A glutamate sits in a short helical turn, just past a strand rich in valines. It is the landmark of our site on the target, a heavy-metal-associated domain-containing protein from Glaciimonas sp., and our binder is an antibody Fv. Nothing here is measured experimentally: structures and binding effects alike are computational predictions.

The target: MRSETLKLTGTTTQVRADSVIRKLQSVKGVSGVVVVLENSEVNIQFDDQVTSAQELQNVLVQAGYATSPDKSRHGENGSCCGSCGG

The starting antibody: VH: QVQLQESGPGLVKPSETLSLTCTVSGGSVNSAYWSWIRQPPGKGLEWIGYIYHRGSTNYNPSLKSRVTISVDTAKNQFSLNLNSVTAADTAVYYCARMVRGLVYGGPDSPSIDVWGQGTPVTVSS VL: DIVMTQSPLSLPVTPGEPASMSCRSSQSLLGSNGYSSLDWYLQKPGQSPQLLIYLASIRASGVSDRFSGSGSGTNFTLKISRVEAEDVGVYYCMQNFQPPYTFGPGTKVDIK

Folding the sequences together gives this model.
């Protein structure tokens, strides 16, 4: 069982936090999701035999709650580099 | 990264008011819950109370009649006043930030994610 | 007030071995969604406390995966999978289910 903290983009409101929690809880292998409003972070507990931090990051990116770190965002538009979003 | 530093006198006479200030750096005092915790010498921790930004307070009932926590937004600080002190108030005083960990459908449970260094206060004549 | 107790109060440990300590509350800390409002803090010698675990089982950012929290309702456990010298200090549980927030008396962890 692993725990990871991932960053969220933008201001985290109660409504946005609830949406993030619901999205991540729907992923197989996730056993706990907590959003820390003041830090714009989400902490995720998960079974690393079923899912991964990278898969969870991708879920957040595809839903519009996060931007890709360099490894998980090959070729996508976003804030990963200034030359990509131009 | 938020950092907290306590300041104030280390020695206070009995029956007087203990006044401490916490300076917030790396963040705004206008976000989060701001709390004071104390630890008497060689003993455990006691939560004193918090102020949520814009003035909502919650105090430990054991101290409620003597405690005021306040915010100074211009200086990015929050403060503790503890009236009518006795030797029992001798402790290390910590200022702290509390943040809410939100879970779906669950209670709002503030945790202490940043602590100050602590400032020792002795109450003695 | 919710009374918190901890056992053992003193826990001698050997580096490289696992360690375990418990915390109990005088009433349930369990919310309707299955999370319990229970934090763990470590106070190393001469330092301020630091958050290790919140909501009974969730590690705070930057905390080693050697630490794990478990339990629900009134009975909680903190485990260290492999003790290191830097783990020496006093471990406090705290309930934040309802004010006034209250700490346990602490478990003092020392090297044997």
């Amino acid at each position: 069982m692993r725990s990871e903290t991932l960053k969220l983009t933008g201001t985290t409101t109660q409504v946005r936090a609830d949406s993030v929690i619901r999205k991540l809880q729907s992923v197989k292998g996730v056993s706990g999701v907590v959003v820390v409003l003041e830090n714009s972070e989400v902490n995720i507990q998960f079974d690393d035999q079923v899912t991964s931090a990278q898969e969870l990051q991708n879920v957040l990116v595809q839903a519009g709650y996060a931007t890709s770190p360099d490894k998980s965002r090959h070729g996508e538009n976003g804030s990963c580099c200034g030359s990509c979003g131009g | 990264q938020v950092q907290l530093q306590e300041s104030g006198p280390g020695l206070v006479k009995p029956s007087e008011t203990l006044s401490l200030t916490c300076t917030v750096s790396g963040g705004s005092v206008n976000s989060a819950y701001w709390s004071w915790i104390r630890q008497p010498p060689g003993k455990g921790l006691e939560w004193i109370g918090y102020i949520y930004h814009r003035g909502s307070t919650n105090y430990n009932p054991s101290l409620k009649s003597r405690v005021t926590i306040s915010v100074d937004t211009a200086k990015n600080q929050f403060s503790l006043n503890l009236n009518s002190v006795t030797a029992a108030d001798t402790a290390v005083y910590y200022c702290a930030r509390m943040v809410r960990g939100l879970v779906y459908g669950g209670p709002d449970s503030p945790s202490i994610d940043v602590w100050g260094q602590g400032t020792p206060v002795t109450v003695s004549s | 007030d919710i009374v918190m107790t901890q056992s053992p109060l003193s826990l001698p440990v050997t580096p490289g071995e696992p360690a375990s300590m418990s915390c109990r509350s005088s009433q349930s800390l369990l919310g309707s969604n299955g999370y319990s409002s229970l934090d763990w803090y470590l106070q190393k010698p001469g330092q301020s406390p630091q958050l290790l675990i919140y909501l009974a089982s969730i590690r705070a950012s930057g905390v080693s995966d050697r630490f794990s929290g478990s339990g629900s309702g009134t009975n909680f456990t903190l485990k260290i999978s492999r003790v290191e010298a830097e783990d020496v200090g006093v471990y406090y549980c705290m309930q934040n289910f309802q004010p006034p927030y209250t700490f346990g008396p602490g478990t003092k962890v020392d090297i044997k």

Numbering runs sequentially along each chain. Antibody residues are labelled heavy or light, and all others belong to the target.

That glutamate is Glu38, and at the start it forms a salt bridge with heavy Arg100 in CDR-H3. Further along this loop, heavy Leu102 pairs backbone to backbone with Val35, and heavy Tyr104 rests on a target helix. The light chain covers the strands around Val34. Each trial builds on, and is compared with, the best design so far: the incumbent.

## Trial 1: heavy 104

We change heavy tyrosine 104 to leucine, and predicted binding stays about the same. Both side chains lie against Ile21 and Arg22, so the aromatic ring seems dispensable. The starting design remains the incumbent.

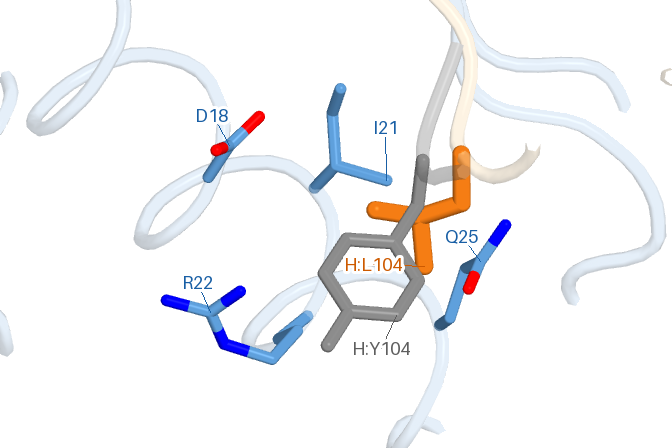
Heavy tyrosine 104 to leucine near Ile21 and Arg22, with the old side chain gray, the new one orange and target residues blue. These views use one predicted model apiece and draw its polar contacts as dashes; the text counts only contacts that most of the models share.

## Trial 2: heavy 102, light 35 and 59

Heavy leucine 102 to glutamate, light tyrosine 35 to aspartate and light arginine 59 to leucine together rank worse and are dropped. No reliable pose emerges. Burying charge where heavy Leu102 meets Leu37 could be costly, but light Tyr35, which hydrogen-bonds to the Val33 backbone, is replaced too.

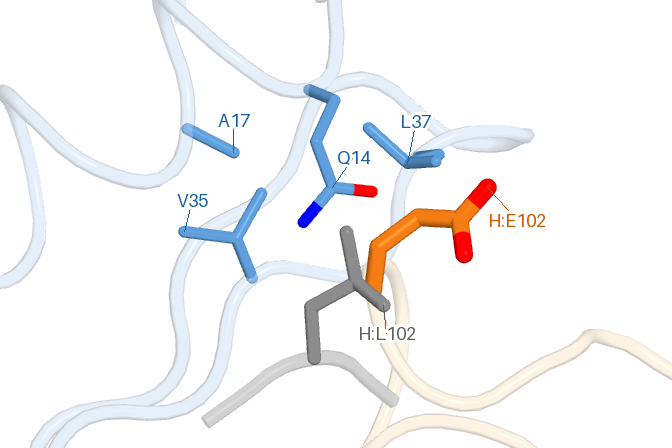
Heavy leucine 102 to glutamate, overlaid on the earlier pose, near Val35 and Leu37.

## Trial 3: heavy 101

Heavy glycine 101 to leucine is predicted to strengthen binding greatly, and becomes the incumbent. Glycine only grazes Val34 and Val35, whereas leucine packs against Val36, plausibly burying an exposed hydrophobic patch. Elsewhere, heavy Ala32 gains contact with Glu38, and heavy Arg100 with Leu37.

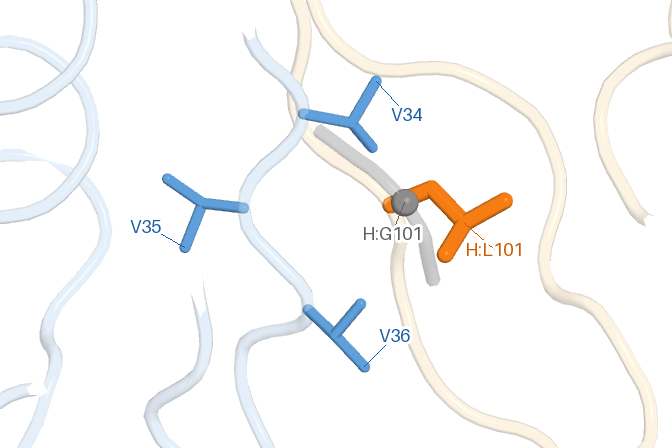
Heavy glycine 101 to leucine beside Val34, Val35 and Val36.

## Trial 4: heavy 99, 104 and 107

Heavy valine 99 to alanine, tyrosine 104 to leucine and proline 107 to isoleucine rank better, and all are carried forward. Heavy Ala99 keeps Glu38 but gives up Val36, heavy 104 still meets Ile21 and Gln25, and heavy 107 makes no lasting contact either way. These contacts do not explain the gain, and no single substitution can take the credit.

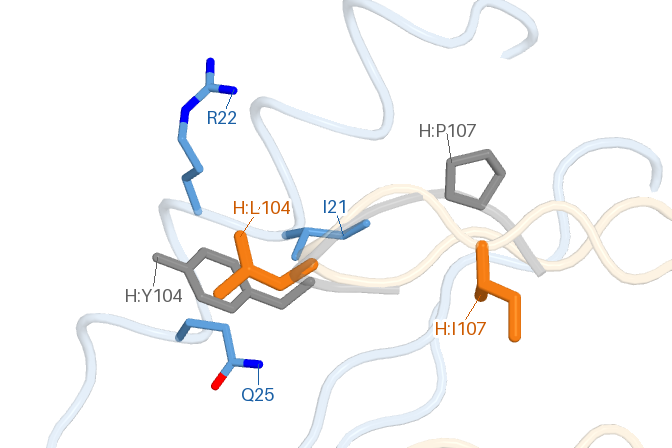
Heavy tyrosine 104 to leucine and proline 107 to isoleucine, with Ile21, Arg22 and Gln25.

## Trial 5: heavy 98

Heavy methionine 98 to leucine is predicted to be tolerated, without advantage. Either residue merely brushes Glu38, and heavy Ala99 loses its contact there. The incumbent stands.

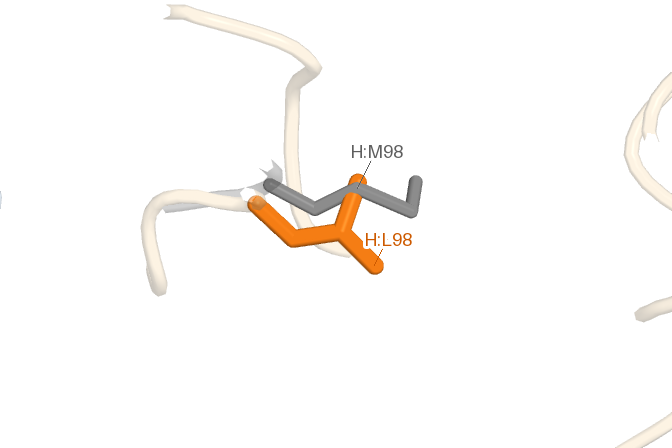
Heavy methionine 98 to leucine, with no target residue close enough to draw.

## Trial 6: heavy 100 and 102

With heavy arginine 100 to lysine and leucine 102 to methionine, the design ranks level with the incumbent, which stays. Lysine loses a hydrogen bond to Gln14 but preserves the backbone bonds to Leu37 and Glu38. Methionine trades Ile21 for Leu37 and still pairs with Val35. The intact backbone bonding may explain the tolerance.

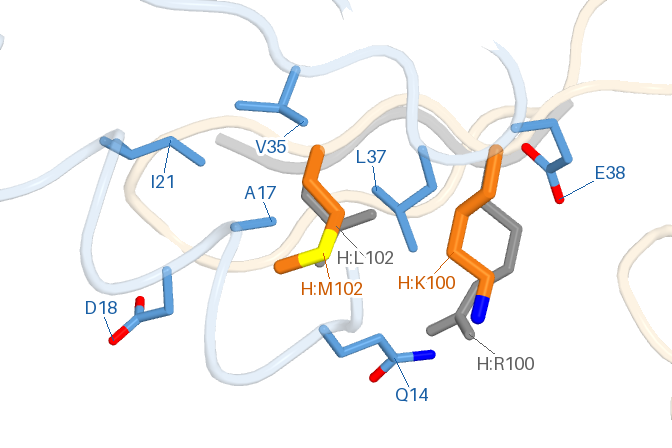
Heavy arginine 100 to lysine and leucine 102 to methionine, near Gln14, Val35, Leu37 and Glu38.

## Trial 7: heavy 108 and 110

Heavy aspartate 108 to leucine and proline 110 to leucine are predicted to be advantageous, giving a new incumbent. Neither position holds a steady target contact, before or after. Yet heavy Leu104 gains Arg22 and light Tyr35 regains its bond to Val33, while heavy Val103 and light Ile58 leave Val34. The effect may be indirect, through the loop's shape.

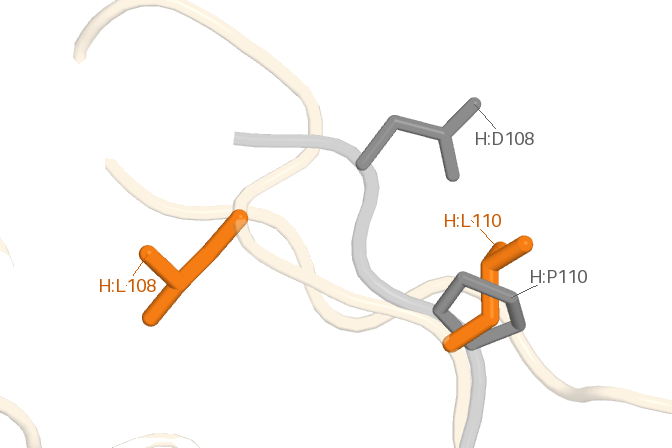
Heavy aspartate 108 to leucine and proline 110 to leucine, with no target residue close enough to draw.

## Trial 8: heavy 104

Heavy leucine 104 to proline leaves predicted binding essentially unchanged, and is not kept. Proline holds on to Ile21 and exchanges Arg22 for Gln25, suggesting that this helix accepts quite different nonpolar shapes.

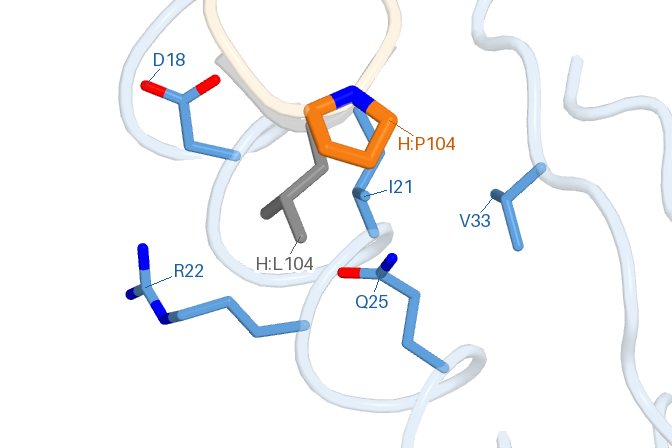
Heavy leucine 104 to proline beside Ile21, Arg22 and Gln25.

## Trial 9: heavy 99 and 100

Heavy alanine 99 to glutamate with arginine 100 to tryptophan is expected to give a much weaker binder, so we keep the incumbent. The variant has no dependable pose. Both original residues touch Glu38, and the pair removes its salt-bridge partner while placing a like charge nearby. Repulsion is plausible, as is crowding by tryptophan.

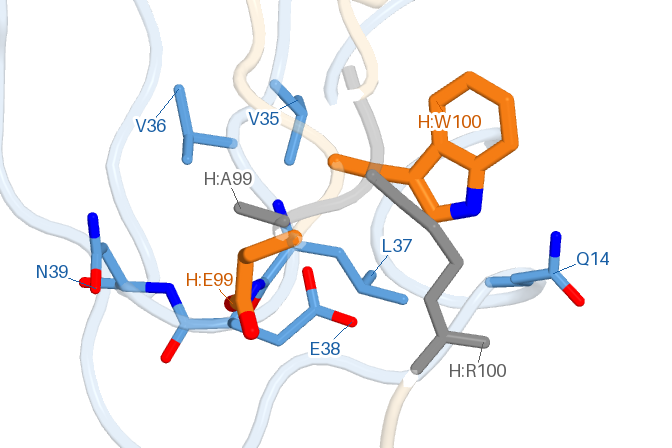
Heavy alanine 99 to glutamate and arginine 100 to tryptophan, overlaid on the earlier pose, near Leu37, Glu38 and Asn39.

## Trial 10: heavy 102

Heavy leucine 102 to threonine ranks about the same, and leucine stays. Threonine retains the packing on Gln14 and Leu37 and the pairing with Val35, adding a hydroxyl bond to that valine's backbone. The added bond may offset the smaller nonpolar surface.

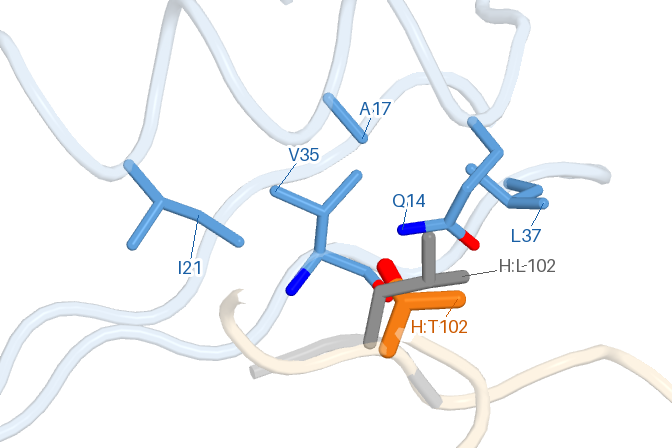
Heavy leucine 102 to threonine among Gln14, Val35 and Leu37.

## Trial 11: heavy 98 and 101

Heavy methionine 98 to isoleucine and leucine 101 to tryptophan are predicted to weaken binding sharply, and are discarded. Heavy 98 still only skims Glu38, and tryptophan still reaches Val36. However, light Tyr54 loses Val36 and light Tyr35 loses its bond to Val33. The bulky ring may push the light chain away, although isoleucine could contribute.

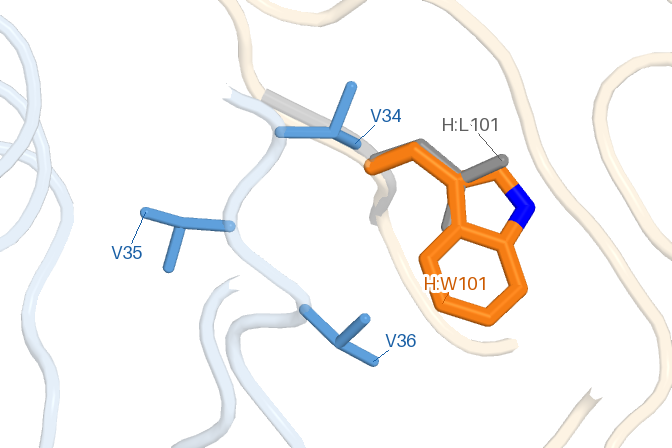
Heavy leucine 101 to tryptophan beside Val34, Val35 and Val36.

## Trial 12: heavy 113

Heavy aspartate 113 to glutamine is predicted to be neutral. Glutamine keeps the hydrogen bond to Asn39 and adds packing on Val36, so that bond apparently needs no negative charge. The incumbent is unchanged.

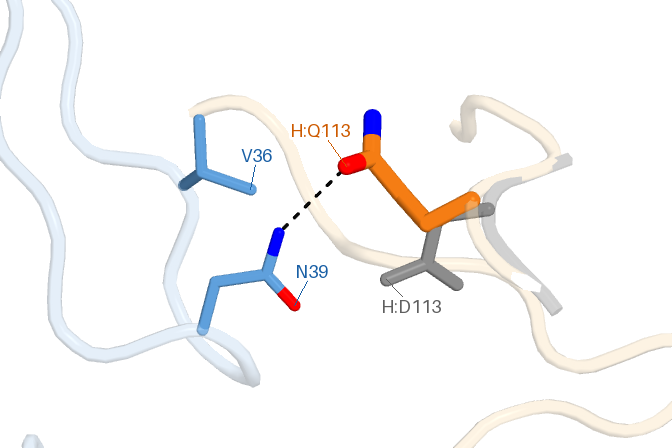
Heavy aspartate 113 to glutamine near Val36 and Asn39.

## Trial 13: heavy 102 and 104, light 35

Heavy leucine 102 to methionine, heavy leucine 104 to tyrosine and light tyrosine 35 to asparagine rank alongside the incumbent without replacing it. Methionine leaves Leu37 for Ala17, Asp18 and Ile21, and heavy Tyr104 adds Gln25. Light Asn35 gives up Val33 and Val34. Broader helix contact may compensate for that loss.

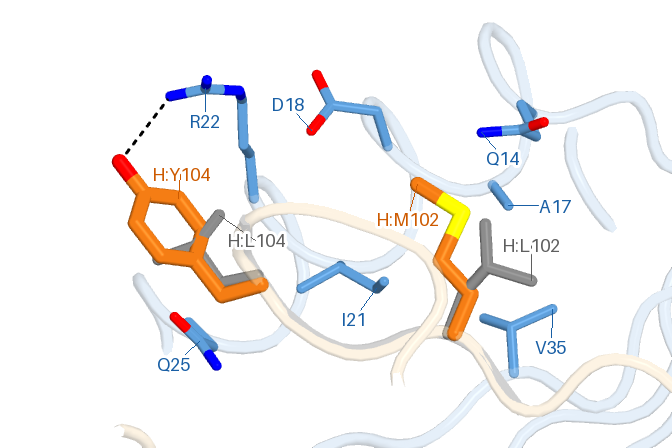
Heavy leucine 102 to methionine and leucine 104 to tyrosine, along Ala17, Asp18, Ile21, Arg22 and Gln25.

## Trial 14: heavy 101, 102 and 113

Heavy leucine 101 to proline, leucine 102 to tyrosine and aspartate 113 to glutamate are predicted to be damaging, and are set aside. Tyrosine gains a hydrogen bond to Asp18, and glutamate keeps the one to Asn39. But proline scarcely reaches Val36, while heavy Arg97 and light Tyr35 lose their bonds to Asn39 and Val33. Uncovering Val36 is a likely cost, though not isolated here.

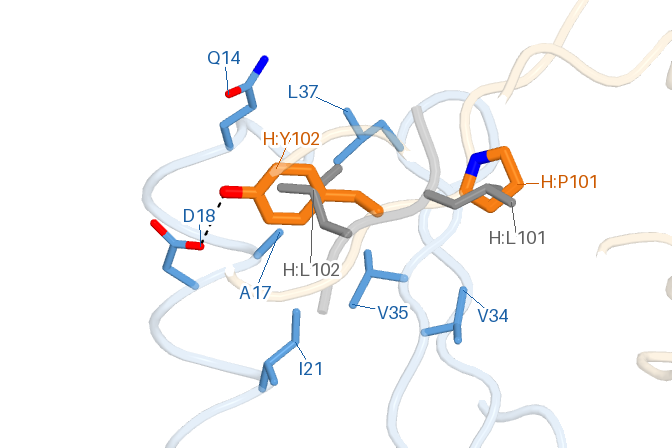
Heavy leucine 101 to proline and leucine 102 to tyrosine, near Asp18, Ile21, Val35 and Val36.

## Trial 15: heavy 97 and 104, light 58

For heavy arginine 97 to phenylalanine, heavy leucine 104 to phenylalanine and light isoleucine 58 to leucine, the prediction is little change, and none is adopted. Heavy Phe97 keeps Glu38 but cannot hydrogen-bond to Asn39. Heavy Phe104 swaps Ile21 for Asp18, light Leu58 adds Val34 and Gln45, and the loop backbone gains bonds to Gln14 and Asp18. Gains and losses may cancel.

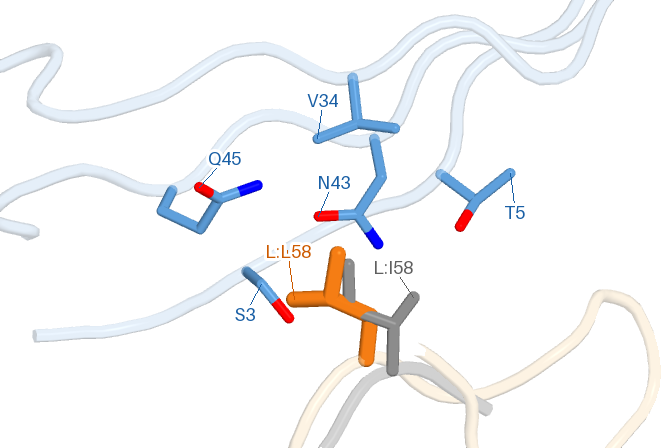
Light isoleucine 58 to leucine near Val34, Asn43 and Gln45.

## Trial 16: heavy 102

Heavy leucine 102 to glycine ranks far worse, and the incumbent holds. Packing on Gln14 and Leu37 disappears, the backbone pairing with Val35 goes, and the pose shifts. A side chain here probably both fills space and steadies the backbone.

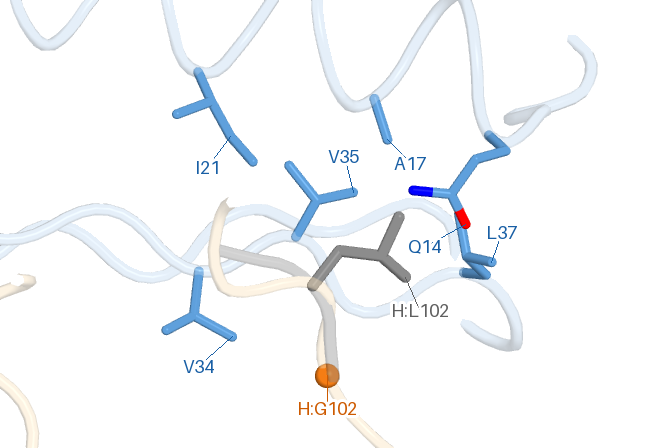
Heavy leucine 102 to glycine among Gln14, Val35 and Leu37.

## Trial 17: heavy 100, light 35

Heavy arginine 100 to histidine with light tyrosine 35 to valine is expected to make a weaker binder, and is not kept. Histidine preserves the backbone bonds, but the salt bridge to Glu38 becomes an ordinary hydrogen bond. Light Val35 loses Val33 and Val34. Since asparagine at light 35 is tolerated in another combination, the lost charge is a reasonable but unproven suspect.

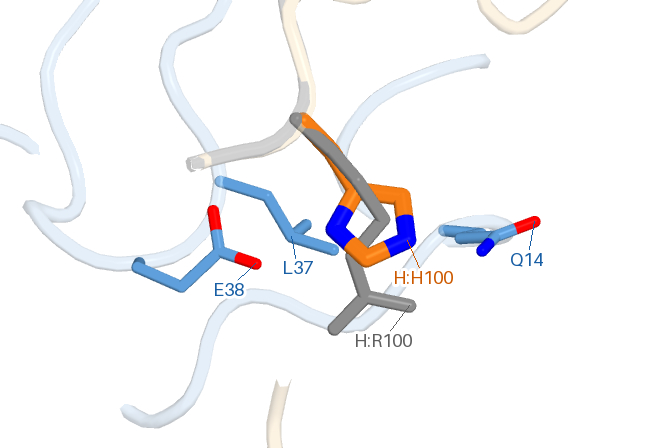
Heavy arginine 100 to histidine near Gln14, Leu37 and Glu38.

## What this target wants

The best design comes from trial 7. It ranks far better than the start, with a confidently predicted interface, and carries heavy Ala99, Leu101, Leu104, Ile107, Leu108 and Leu110.

Its sequence: VH: QVQLQESGPGLVKPSETLSLTCTVSGGSVNSAYWSWIRQPPGKGLEWIGYIYHRGSTNYNPSLKSRVTISVDTAKNQFSLNLNSVTAADTAVYYCARMARLLVLGGILSLSIDVWGQGTPVTVSS VL: DIVMTQSPLSLPVTPGEPASMSCRSSQSLLGSNGYSSLDWYLQKPGQSPQLLIYLASIRASGVSDRFSGSGSGTNFTLKISRVEAEDVGVYYCMQNFQPPYTFGPGTKVDIK

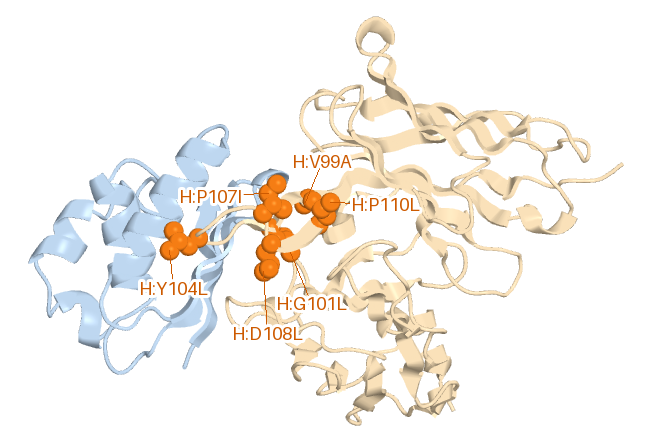
The final complex, with the target pale blue, the binder pale orange and side chains that differ from the start as orange spheres.

The predictions favor a CDR-H3 that bonds through its backbone to Val35, Leu37 and Glu38. Heavy 101 wants a medium hydrophobic side chain over Val36, and leucine there gives the clearest gain. Heavy 102 needs a side chain against Gln14 and its neighbors, with leucine, methionine or threonine serving. Heavy 100 appears best kept positive, facing Glu38.

Heavy 104 accepts varied nonpolar or aromatic residues, and heavy 113 can reach Asn39 with an acid or an amide. Leucines at heavy 108 and 110 are favored as a pair, despite making no steady contact. Light Tyr35, Tyr54 and Leu55 complete the cover of the valine strand.

Above all, the predictions argue against glycine at heavy 101 or 102. With less certainty, because these substitutions come in combinations, they also disfavor tryptophan or proline at heavy 101, glutamate at heavy 99 or 102, and losing the positive charge beside Glu38.